The target is hydroxyacylglutathione hydrolase from Hexamita inflata.

Target sequence: MPFEIRTFPTGQLQANCFLLIDKATNNAALVDPGDRSEKIQNMISIQDINVTHILITHAHFDHMFGCGFFKSLYPSAKLLVHQNDVPIWAGNVKFAQMFGIKAPKDYINQPEGTFKDGEVIQIGQSQVEVVLTPGHTPGSVCFIDKEGKIAVTGDTLFGQGIGRTDFPGGSAEQMRDSIVKLKKILGTDYVIYPGHGGSEKSGRAIKGAEMMI

Starting minibinder sequence: VSPRRIVKIMKAMMKAYFEALPRAPNEEEKERVIEEFFEIFESFRRRFDGVGDDDDFQEFLRELFQ

Structure prediction before any mutation:
């Protein structure tokens, strides 16, 4: 079953938070909650959505500082990130402070678990595949809905560009390899949902990314 | 020193940090660069505790994180 995807910019950096909703069961994944949001909370409540997972594309603070807020609301939801980003997660308070951004009172110091490259996460009758795409961070992933032909790409692939590779743990070489990998997986027919900015067709996004690598 | 001037200095320090970090020859020097900039940045941030809420600084951060 393909997901219904809903997009919510959150926080000072306006990173995109997503809901991936399995329409058959109303089970959902909340992706990259970068800040608390009563708007998202209210929509989940009104539509009787059951959040079963909180999934993180990469562990930079603007994609995960909302985790404490949403985990308190949905305590049974599994909070997961790629294992290679556990050190990025651990460094977030200090990293945010470099930019004058304070960690929230309900900051979660560590994820509840990890997922691996190639792992399939079941959400109701729908599923996402985890695709490891390092470069922006060592544990950056995309979440791929093959049936819906959508990809949540975090800060690896934007509608018009790629994520920077010069933050701690970044690698331009890994980013180049990851864009090649994504080209093979997505082709031209996917819609990508990036961590910042608007969605785009995979063909156009990848063409733009190839000019930058 | 005015809040506007503090923001200007912090933006310049961030740019200098991102120019210096890739030039570090090894992980030990990389850690030293991080520590030095963190200490200096904290000194300026303490003079303007609301810098993270400044509109000009927020726009700079949004561009940096794209």
């Amino acid at each position: 079953m393909p997901f219904e995807i809903r997009t919510f910019p959150t926080g000072q950096l306006q990173a995109n938070c997503f809901l991936l909703i399995d329409k058959a069961t109303n089970n959902a994944a909340l992706v990259d909650p970068g800040d608390r949001s009563e708007k998202i909370q209210n929509m989940i409540s009104i539509q009787d959505i059951n959040v079963t997972h909180i999934l993180i594309t990469h562990a930079h603070f603007d994609h995960m500082f909302g985790c404490g807020f949403f985990k308190s609301l949905y305590p049974s939801a599994k909070l997961l990130v790629h294992q290679n980003d556990v050190p990025i997660w651990a460094g977030n308070v200090k990293f945010a402070q470099m930019f004058g951004i304070k960690a929230p009172k309900d900051y979660i110091n560590q994820p509840e678990g990890t997922f691996k490259d190639g792992e399939v996460i079941q959400i109701g009758q729908s599923q996402v595949e985890v695709v490891l795409t390092p470069g922006h961070t060592p544990g950056s992933v995309c979440f791929i809905d093959k049936e819906g032909k959508i990809a949540v790409t975090g800060d690896t692939l934007f509608g018009q560009g790629i994520g920077r590779t010069d933050f701690p743990g970044g690698s331009a070489e890994q980013m180049r390899d990851s864009i090649v990998k994504l080209k093979k997986i997505l082709g031209t027919d996917y819609v990508i949902y990036p961590g910042h900015g608007g969605s785009e067709k995979s063909g156009r996004a990848i063409k733009g990314a190839e000019m930058m690598i | 020193v005015s809040p506007r001037r503090i923001v200007k200095i912090m933006k310049a320090m961030m740019k200098a940090y991102f120019e210096a970090l890739p030039r570090a020859p090894n992980e030990e020097e990389k850690e030293r660069v991080i520590e030095e900039f963190f200490e200096i940045f904290e000194s300026f941030r303490r003079r303007f505790d609301g810098v993270g809420d400044d509109d000009d600084f927020q726009e700079f951060l949004r561009e940096l994180f794209q």

All structures here, and all gains or losses in binding, are computed rather than measured.

Round 1 applies F38Y, F41L, L61G and F65I to the starting binder, our first reference, and is predicted to impair binding. In the reference, binder F65 on helix 3 sits among target L13, F61, F95, F99 and F167, while binder L61 touches target L13 and F99. On helix 2, F38 lies against target K94, and F41 against target M98 and F99. The variant has no reliable pose, but shrinking several hydrophobic side chains plausibly leaves this greasy patch poorly covered.

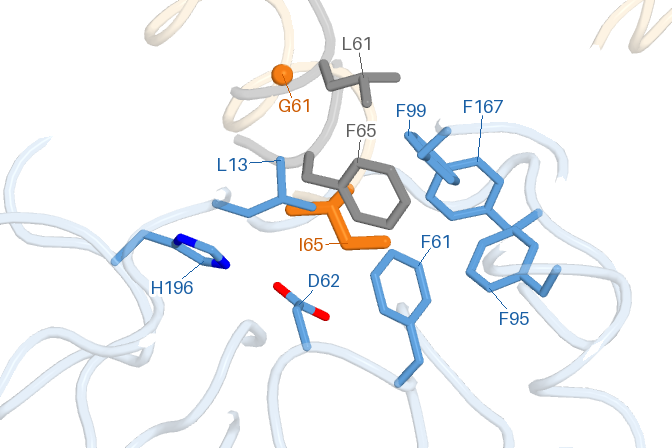
Binder F65I and L61G near target L13, F61, F95, F99 and F167, with old side chains gray, new ones orange and target residues blue. Only one of the repeated predictions is pictured each time, with dashes for its possible hydrogen bonds; the text counts only contacts that most of the models share.

Round 2 tries F38W, V51I, L61R and F65Y, which together are expected to reduce affinity. Binder V51 only grazes target G100, so I would look first at helix 3. L61R brings a charge to where leucine met target L13 and F99, and F65Y adds a hydroxyl in nonpolar surroundings. Both could be costly to bury, though the complex is too uncertain to show it.

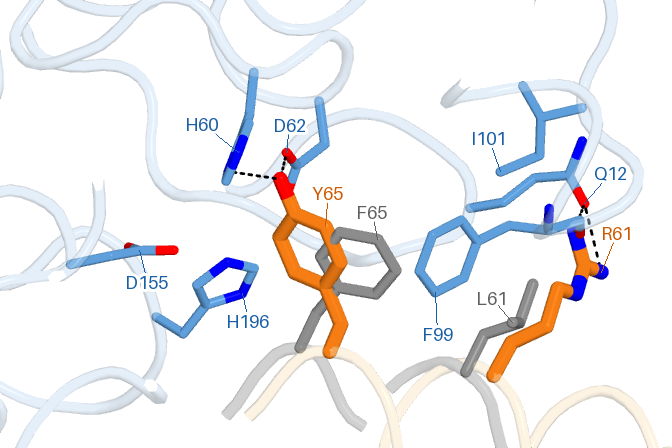
Binder F65Y and L61R with target Q12, H60, D62, F99 and I101.

In round 3, F38I, D53G, L61A and F65V are predicted to impair binding. No dependable placement emerges. D53G removes the side chain that hydrogen bonds to target Q12, while alanine and valine offer less surface to target L13 and F99. Glycine and valine are also weak helix formers, so helix 3 itself may suffer.

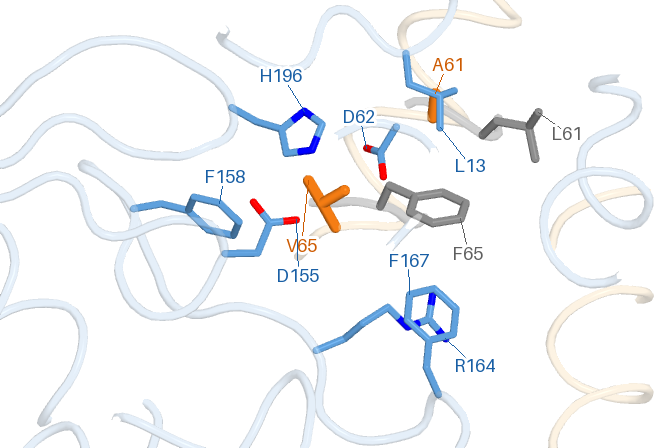
Binder F65V and L61A with target L13, F158, R164, F167 and H196.

Round 4 combines Q58M, L64F and Q66A, and the set is expected to reduce affinity. In the reference, binder Q58 rests on target Q12 and binder Q66 on target H196. Binder L64 touches target F99, R164 and F167, and its backbone hydrogen bonds to that arginine. A bulkier ring might disturb this arrangement, but the variant's contacts cannot be assigned.

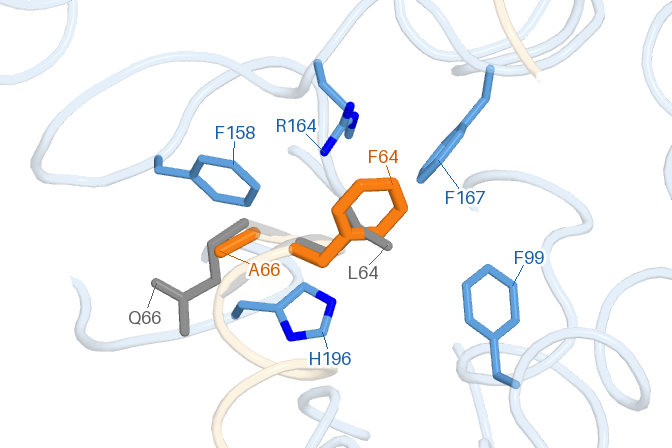
Binder L64F and Q66A with target F99, F158, R164, F167 and H196.

Round 5 brings Y17F, R45M, L64E and F65P, a combination predicted to impair binding. Binder Y17 and R45 originally contact target M98 and G100, respectively. Without a trustworthy pose I can only argue from chemistry: proline removes the ring at 65 and a backbone NH used in the helix, while glutamate at 64 puts a charge beside target F99 and F167.

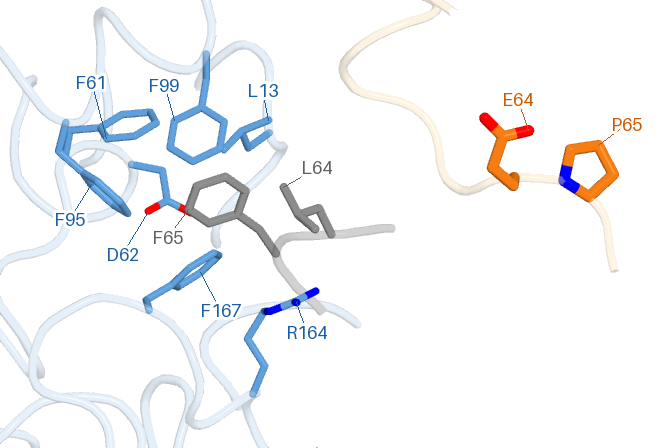
Binder F65P and L64E, overlaid on the reference pose, with target L13, F95, F99, R164 and F167.

Round 6 makes the single mutation F57M, which is expected to reduce affinity. Binder F57 leans against target F99, and with methionine there the binder cannot be placed with confidence. The loss belongs to this mutation alone. The rigid ring may supply aromatic packing, support the binder's own fold, or both.

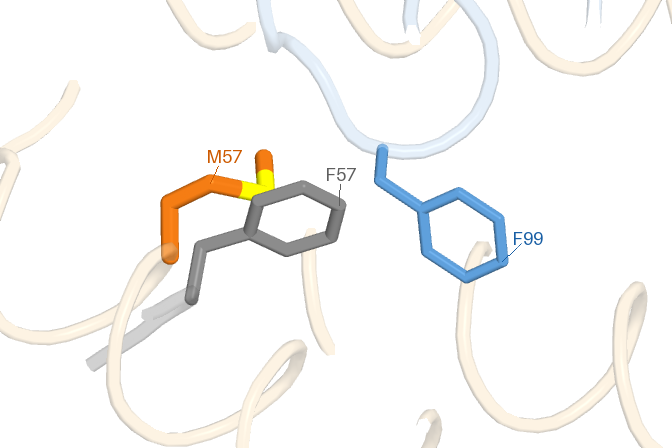
Binder F57M beside target F99.

In round 7, L21N, R45L, Q58L and F65Y are predicted to impair binding. Binder L21 has only a glancing contact with target D166, while R45 and Q58 meet target G100 and Q12. The new binding mode is unresolved. Tyrosine at 65 again appears in a losing set, consistent with a hydroxyl being unwelcome there, although it is never separated from its companions.

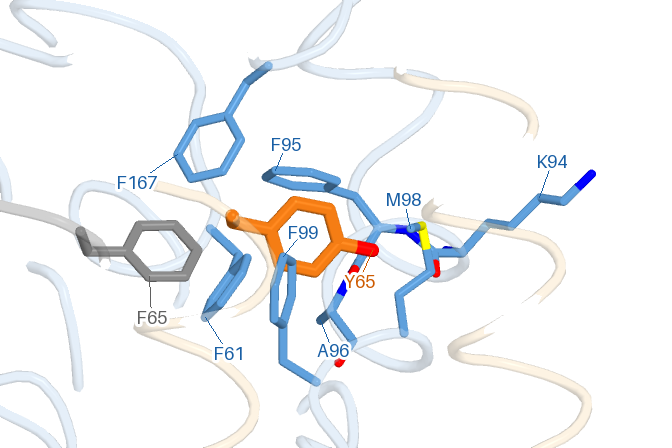
Binder F65Y, overlaid on the reference pose, with target F61, F95, M98, F99 and F167.

Round 8 introduces M14Y, L21S, F38E and F57N, and is expected to reduce affinity. Binder M14 and F57 both contact target F99, so making them more polar probably weakens that packing. Glutamate at 38 could in principle pair with target K94, but there is no credible complex to support this. The starting design remains the reference.

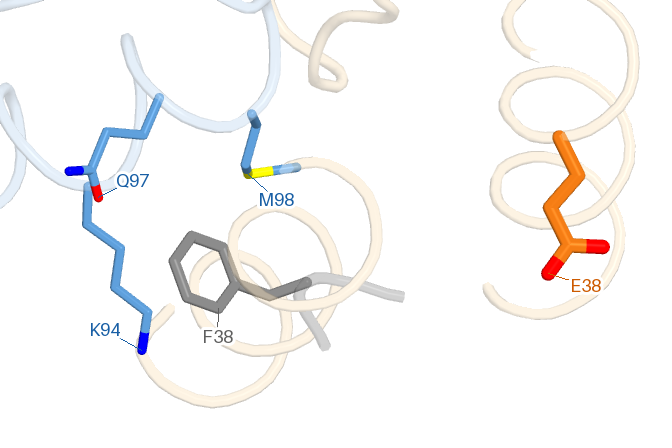
Binder F38E, overlaid on the reference pose, with target K94, Q97 and M98.

Round 9 tries K11R, F38N, V51E and F65M, which together are predicted to improve binding. The binder shifts on the target. Its M65 touches target L13, H60, F61, D62, F95 and F167, and makes a backbone hydrogen bond to target H136. Binder N38 trades the old contact with target K94 for packing on M98 and a hydrogen bond to the Q97 backbone. Neither R11 nor E51 holds a steady contact.

Elsewhere, binder F18 gains target F95 and M98, and binder I34 also reaches M98. Binder Y17 and F41 leave that methionine, and D49 loses its salt bridge to target K102. A flexible side chain at 65 and a smaller, polar one at 38 may permit the new seating, though neither is isolated. All four mutations enter the reference.

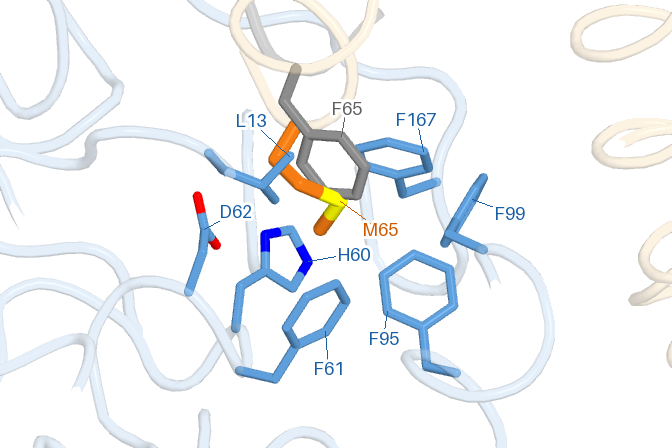
Binder F65M with target L13, H60, F61, D62, F95, F99 and F167.

In round 10, F37L, N38D, E42D and L61V are expected to reduce affinity sharply. Binder F37 covers target M98 and F99, L61 touches target L13, and E42 is peripheral. The variant lacks a convincing pose. Smaller residues at 37 and 61 likely thin the packing, and aspartate cannot donate the hydrogen bond that N38 gives to the target Q97 backbone.

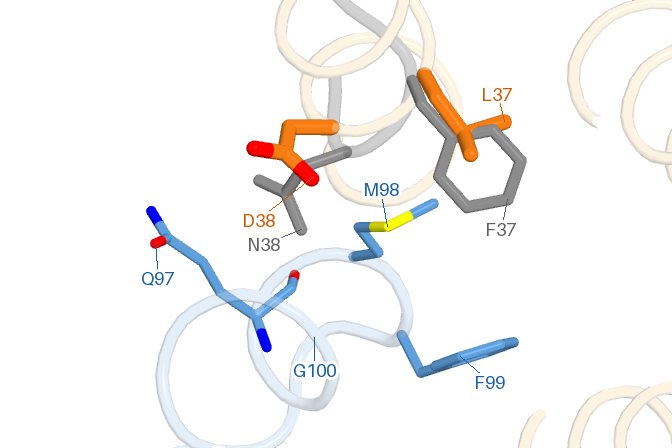
Binder N38D and F37L with target Q97, M98, F99 and G100.

Round 11 makes only E31D, and it is predicted to improve binding. Both acids form a salt bridge with target K94, and binder M65 actually loses its backbone hydrogen bond to target H136. The shorter side chain might hold the lysine with less loss of flexibility, but the contacts do not explain the gain. D31 is carried forward.

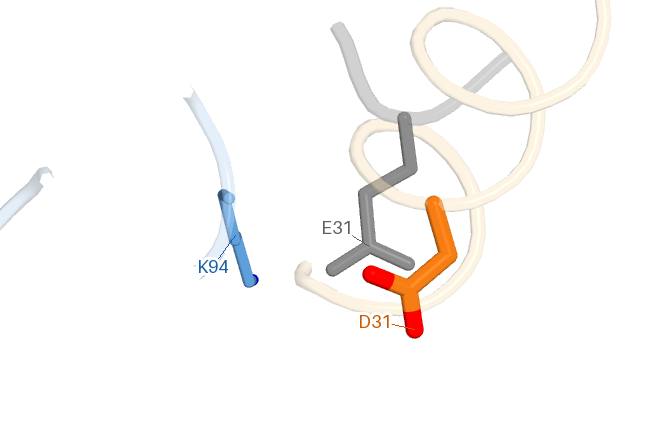
Binder E31D beside target K94.

Round 12 combines R11Q, F18Y, R62A and L64E, and is predicted to impair binding severely. R11Q removes a positive charge close to target R164, which ought to ease repulsion. However, F18Y adds a hydroxyl to a ring surrounded by target F95, M98, F167 and P168, R62A trims a side chain resting on target L13, and L64E places a charge by target F99. These costs presumably dominate, though the variant's geometry is uncertain.

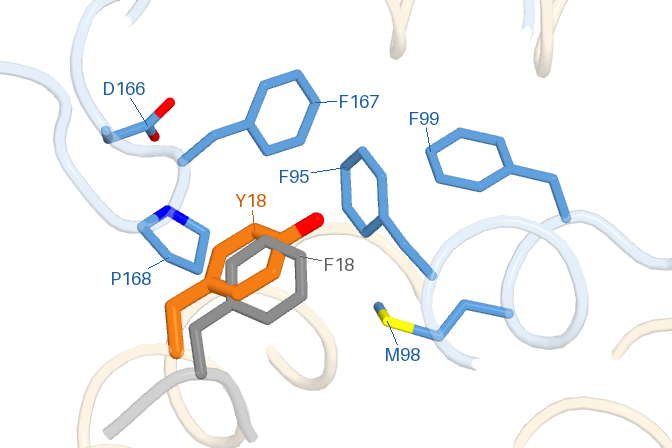
Binder F18Y with target F95, M98, F99, D166, F167 and P168.

Round 13 brings I34V, L61F and Q66M, a set expected to enhance affinity. Where binder L61 touched only target L13, the new ring reaches target Q12, L13, F99 and I101. Binder V34 keeps target Q97 and M98 but lets go of K94. Binder M66, like the glutamine before it, lies on target F158 and H196 and shares a backbone hydrogen bond with target R164.

Contacts from binder L21 to target M98 and from binder M65 to target F61 drop out. The wider reach at binder position 61 is my best guess for the gain, but the three mutations come together and all are kept.

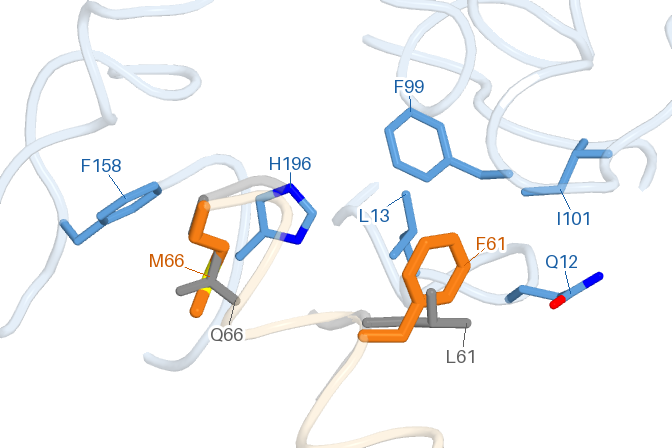
Binder Q66M and L61F with target Q12, L13, F99, I101, F158 and H196.

In round 14, P22A, K30E, F37H and E42Q are predicted to improve binding. K30E replaces a like charge near target K94 with a salt bridge partner. Binder H37 preserves the ring packing on target M98 and F99 and adds a hydrogen bond to the M98 backbone. Binder A22 has no stable contact, and Q42 still only brushes target F99 and G100.

Meanwhile, binder N38 gives up its side-chain bonds to the target Q97 and M98 backbone, bonding instead to the G100 backbone and pairing its own backbone with that of M98. Binder M65 regains target F61. Better charge matching and the rearranged hydrogen bonds are both plausible causes, and this variant becomes the reference.

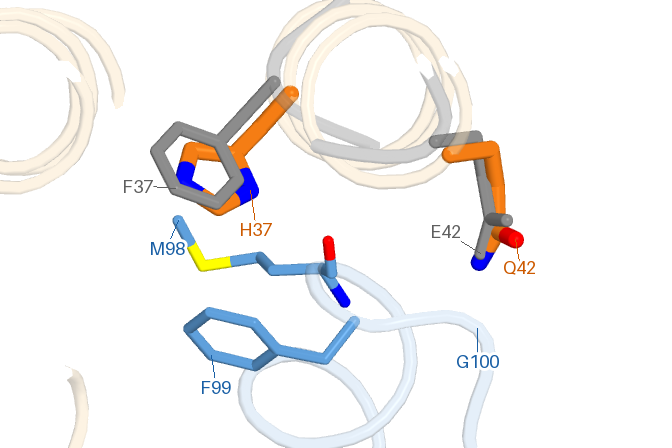
Binder F37H and E42Q with target M98, F99 and G100.

Round 15 introduces P3I, R5E, I9E and Q58N, and is expected to enhance affinity. Binder positions 3, 5 and 9 have no lasting target contact before or after, and position 58 stays at the fringe of target Q12. Binder L21 returns to target M98. An indirect effect through helix 1 or overall charge is possible, but the contacts explain little. The reference takes all four.

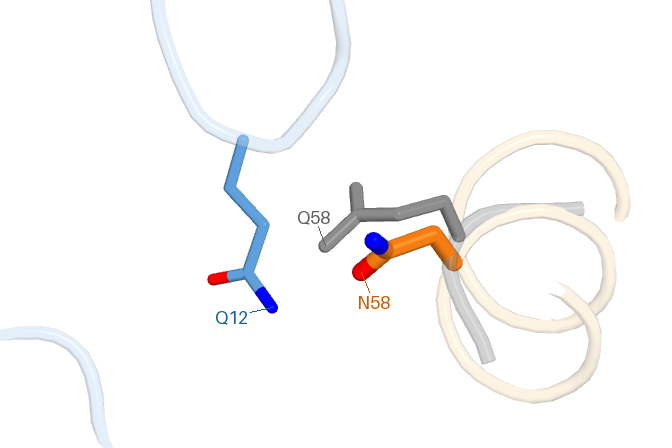
Binder Q58N near target Q12.

Round 16 tries A24S, H37F, D49I and M65F, which are expected to reduce affinity greatly. Binder positions 24 and 49 do not engage the target, and F65 touches the same residues as M65. F37 keeps its packing but loses the hydrogen bond to the target M98 backbone.

Binder N38 swaps its backbone pairing with target M98 for its earlier side-chain bonds, while binder R11 and L21 stop packing against target R164 and M98. I suspect the altered bonding around 37 and 38, although a stiffer residue at 65 could contribute too.

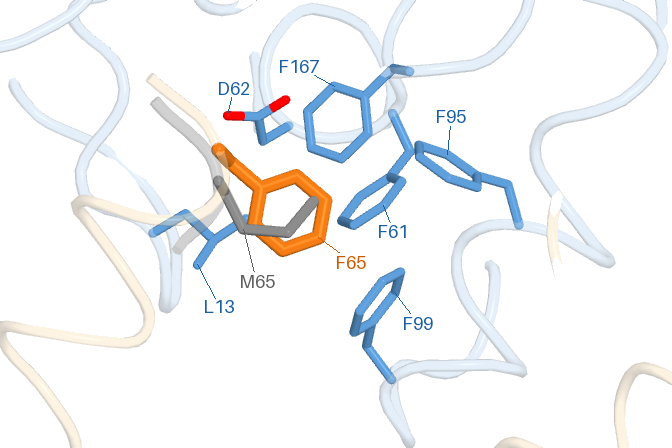
Binder M65F with target L13, F61, D62, F95, F99 and F167.

In round 17, R11W, D31Y, Q42L and F61W are predicted to impair binding heavily. D31Y removes an acid paired with target K94. Tryptophan at binder position 61 may be too large for the space among target Q12, L13, F99 and I101, and W11 adds bulk near target R164. With no well-defined complex, the blame cannot be divided.

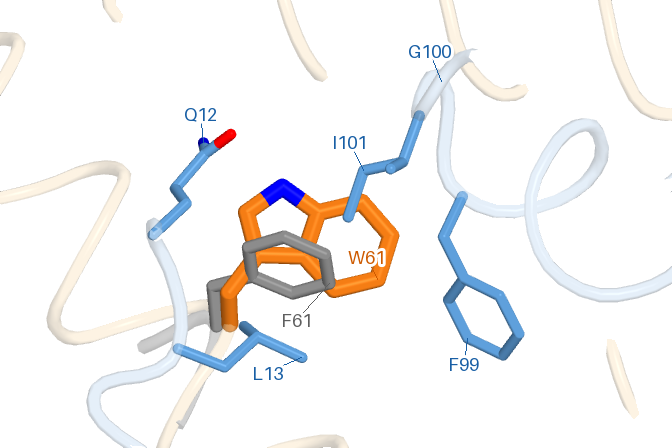
Binder F61W with target Q12, L13, F99, G100 and I101.

Round 18 makes the single mutation E63L, which is predicted to leave binding essentially unchanged. Neither side chain makes a persistent target contact, so the added hydrophobic surface apparently has nothing to meet. The reference keeps E63.

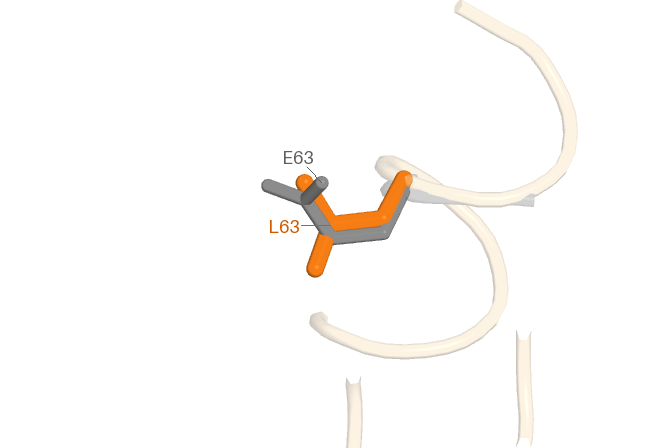
Binder E63L, with no target residue close enough to be drawn.

The best design overall comes from round 15 and is predicted to bind far better than the start, with a confidently modelled interface. It carries P3I, R5E, I9E, K11R, P22A, K30E, E31D, I34V, F37H, F38N, E42Q, V51E, Q58N, L61F, F65M and Q66M.

Final sequence: VSIREIVKEMRAMMKAYFEALARAPNEEEEDRVVEEHNEIFQSFRRRFDGEGDDDDFNEFFRELMM

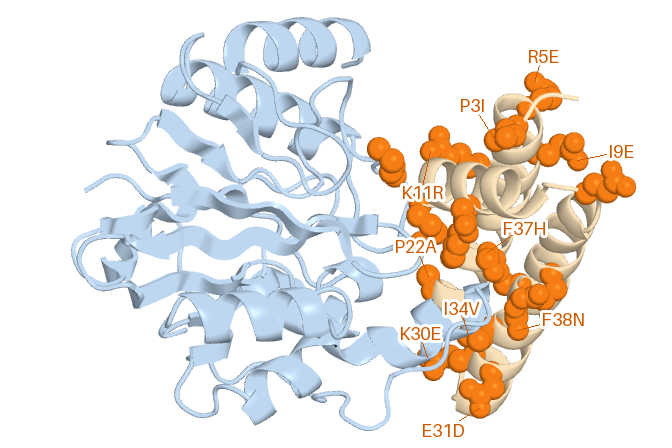
The whole final complex, with the target pale blue, the binder pale orange and side chains that differ from the start as orange spheres.

For this target, the predictions favor hydrophobic coverage of its L13, F95, M98, F99 and F167. On the binder that means phenylalanine at 61 and methionine at 65, supported by M14, F18, L21, V34, F41 and L64. At the binder's C terminus, the backbones of 64 and 66 hydrogen bond to target R164, and M66 lies on target F158 and H196.

They also favor specific polar partners on binder helix 2. Acids at 27, 30 and 31 pair with target K94, with aspartate preferred over glutamate at 31. Histidine at 37 and asparagine at 38 combine packing with hydrogen bonds to the target backbone at M98 and G100.

The predictions lean against small, charged or oversized residues at binder position 61, glutamate at 64, tyrosine at 18 or 65, and losing the hydrogen bond donors at 37 and 38. Binder F57 is worth keeping too, since methionine there is predicted to weaken the starting design. Most of these preferences come from grouped mutations, so they are firmer as a pattern than as rules for single positions.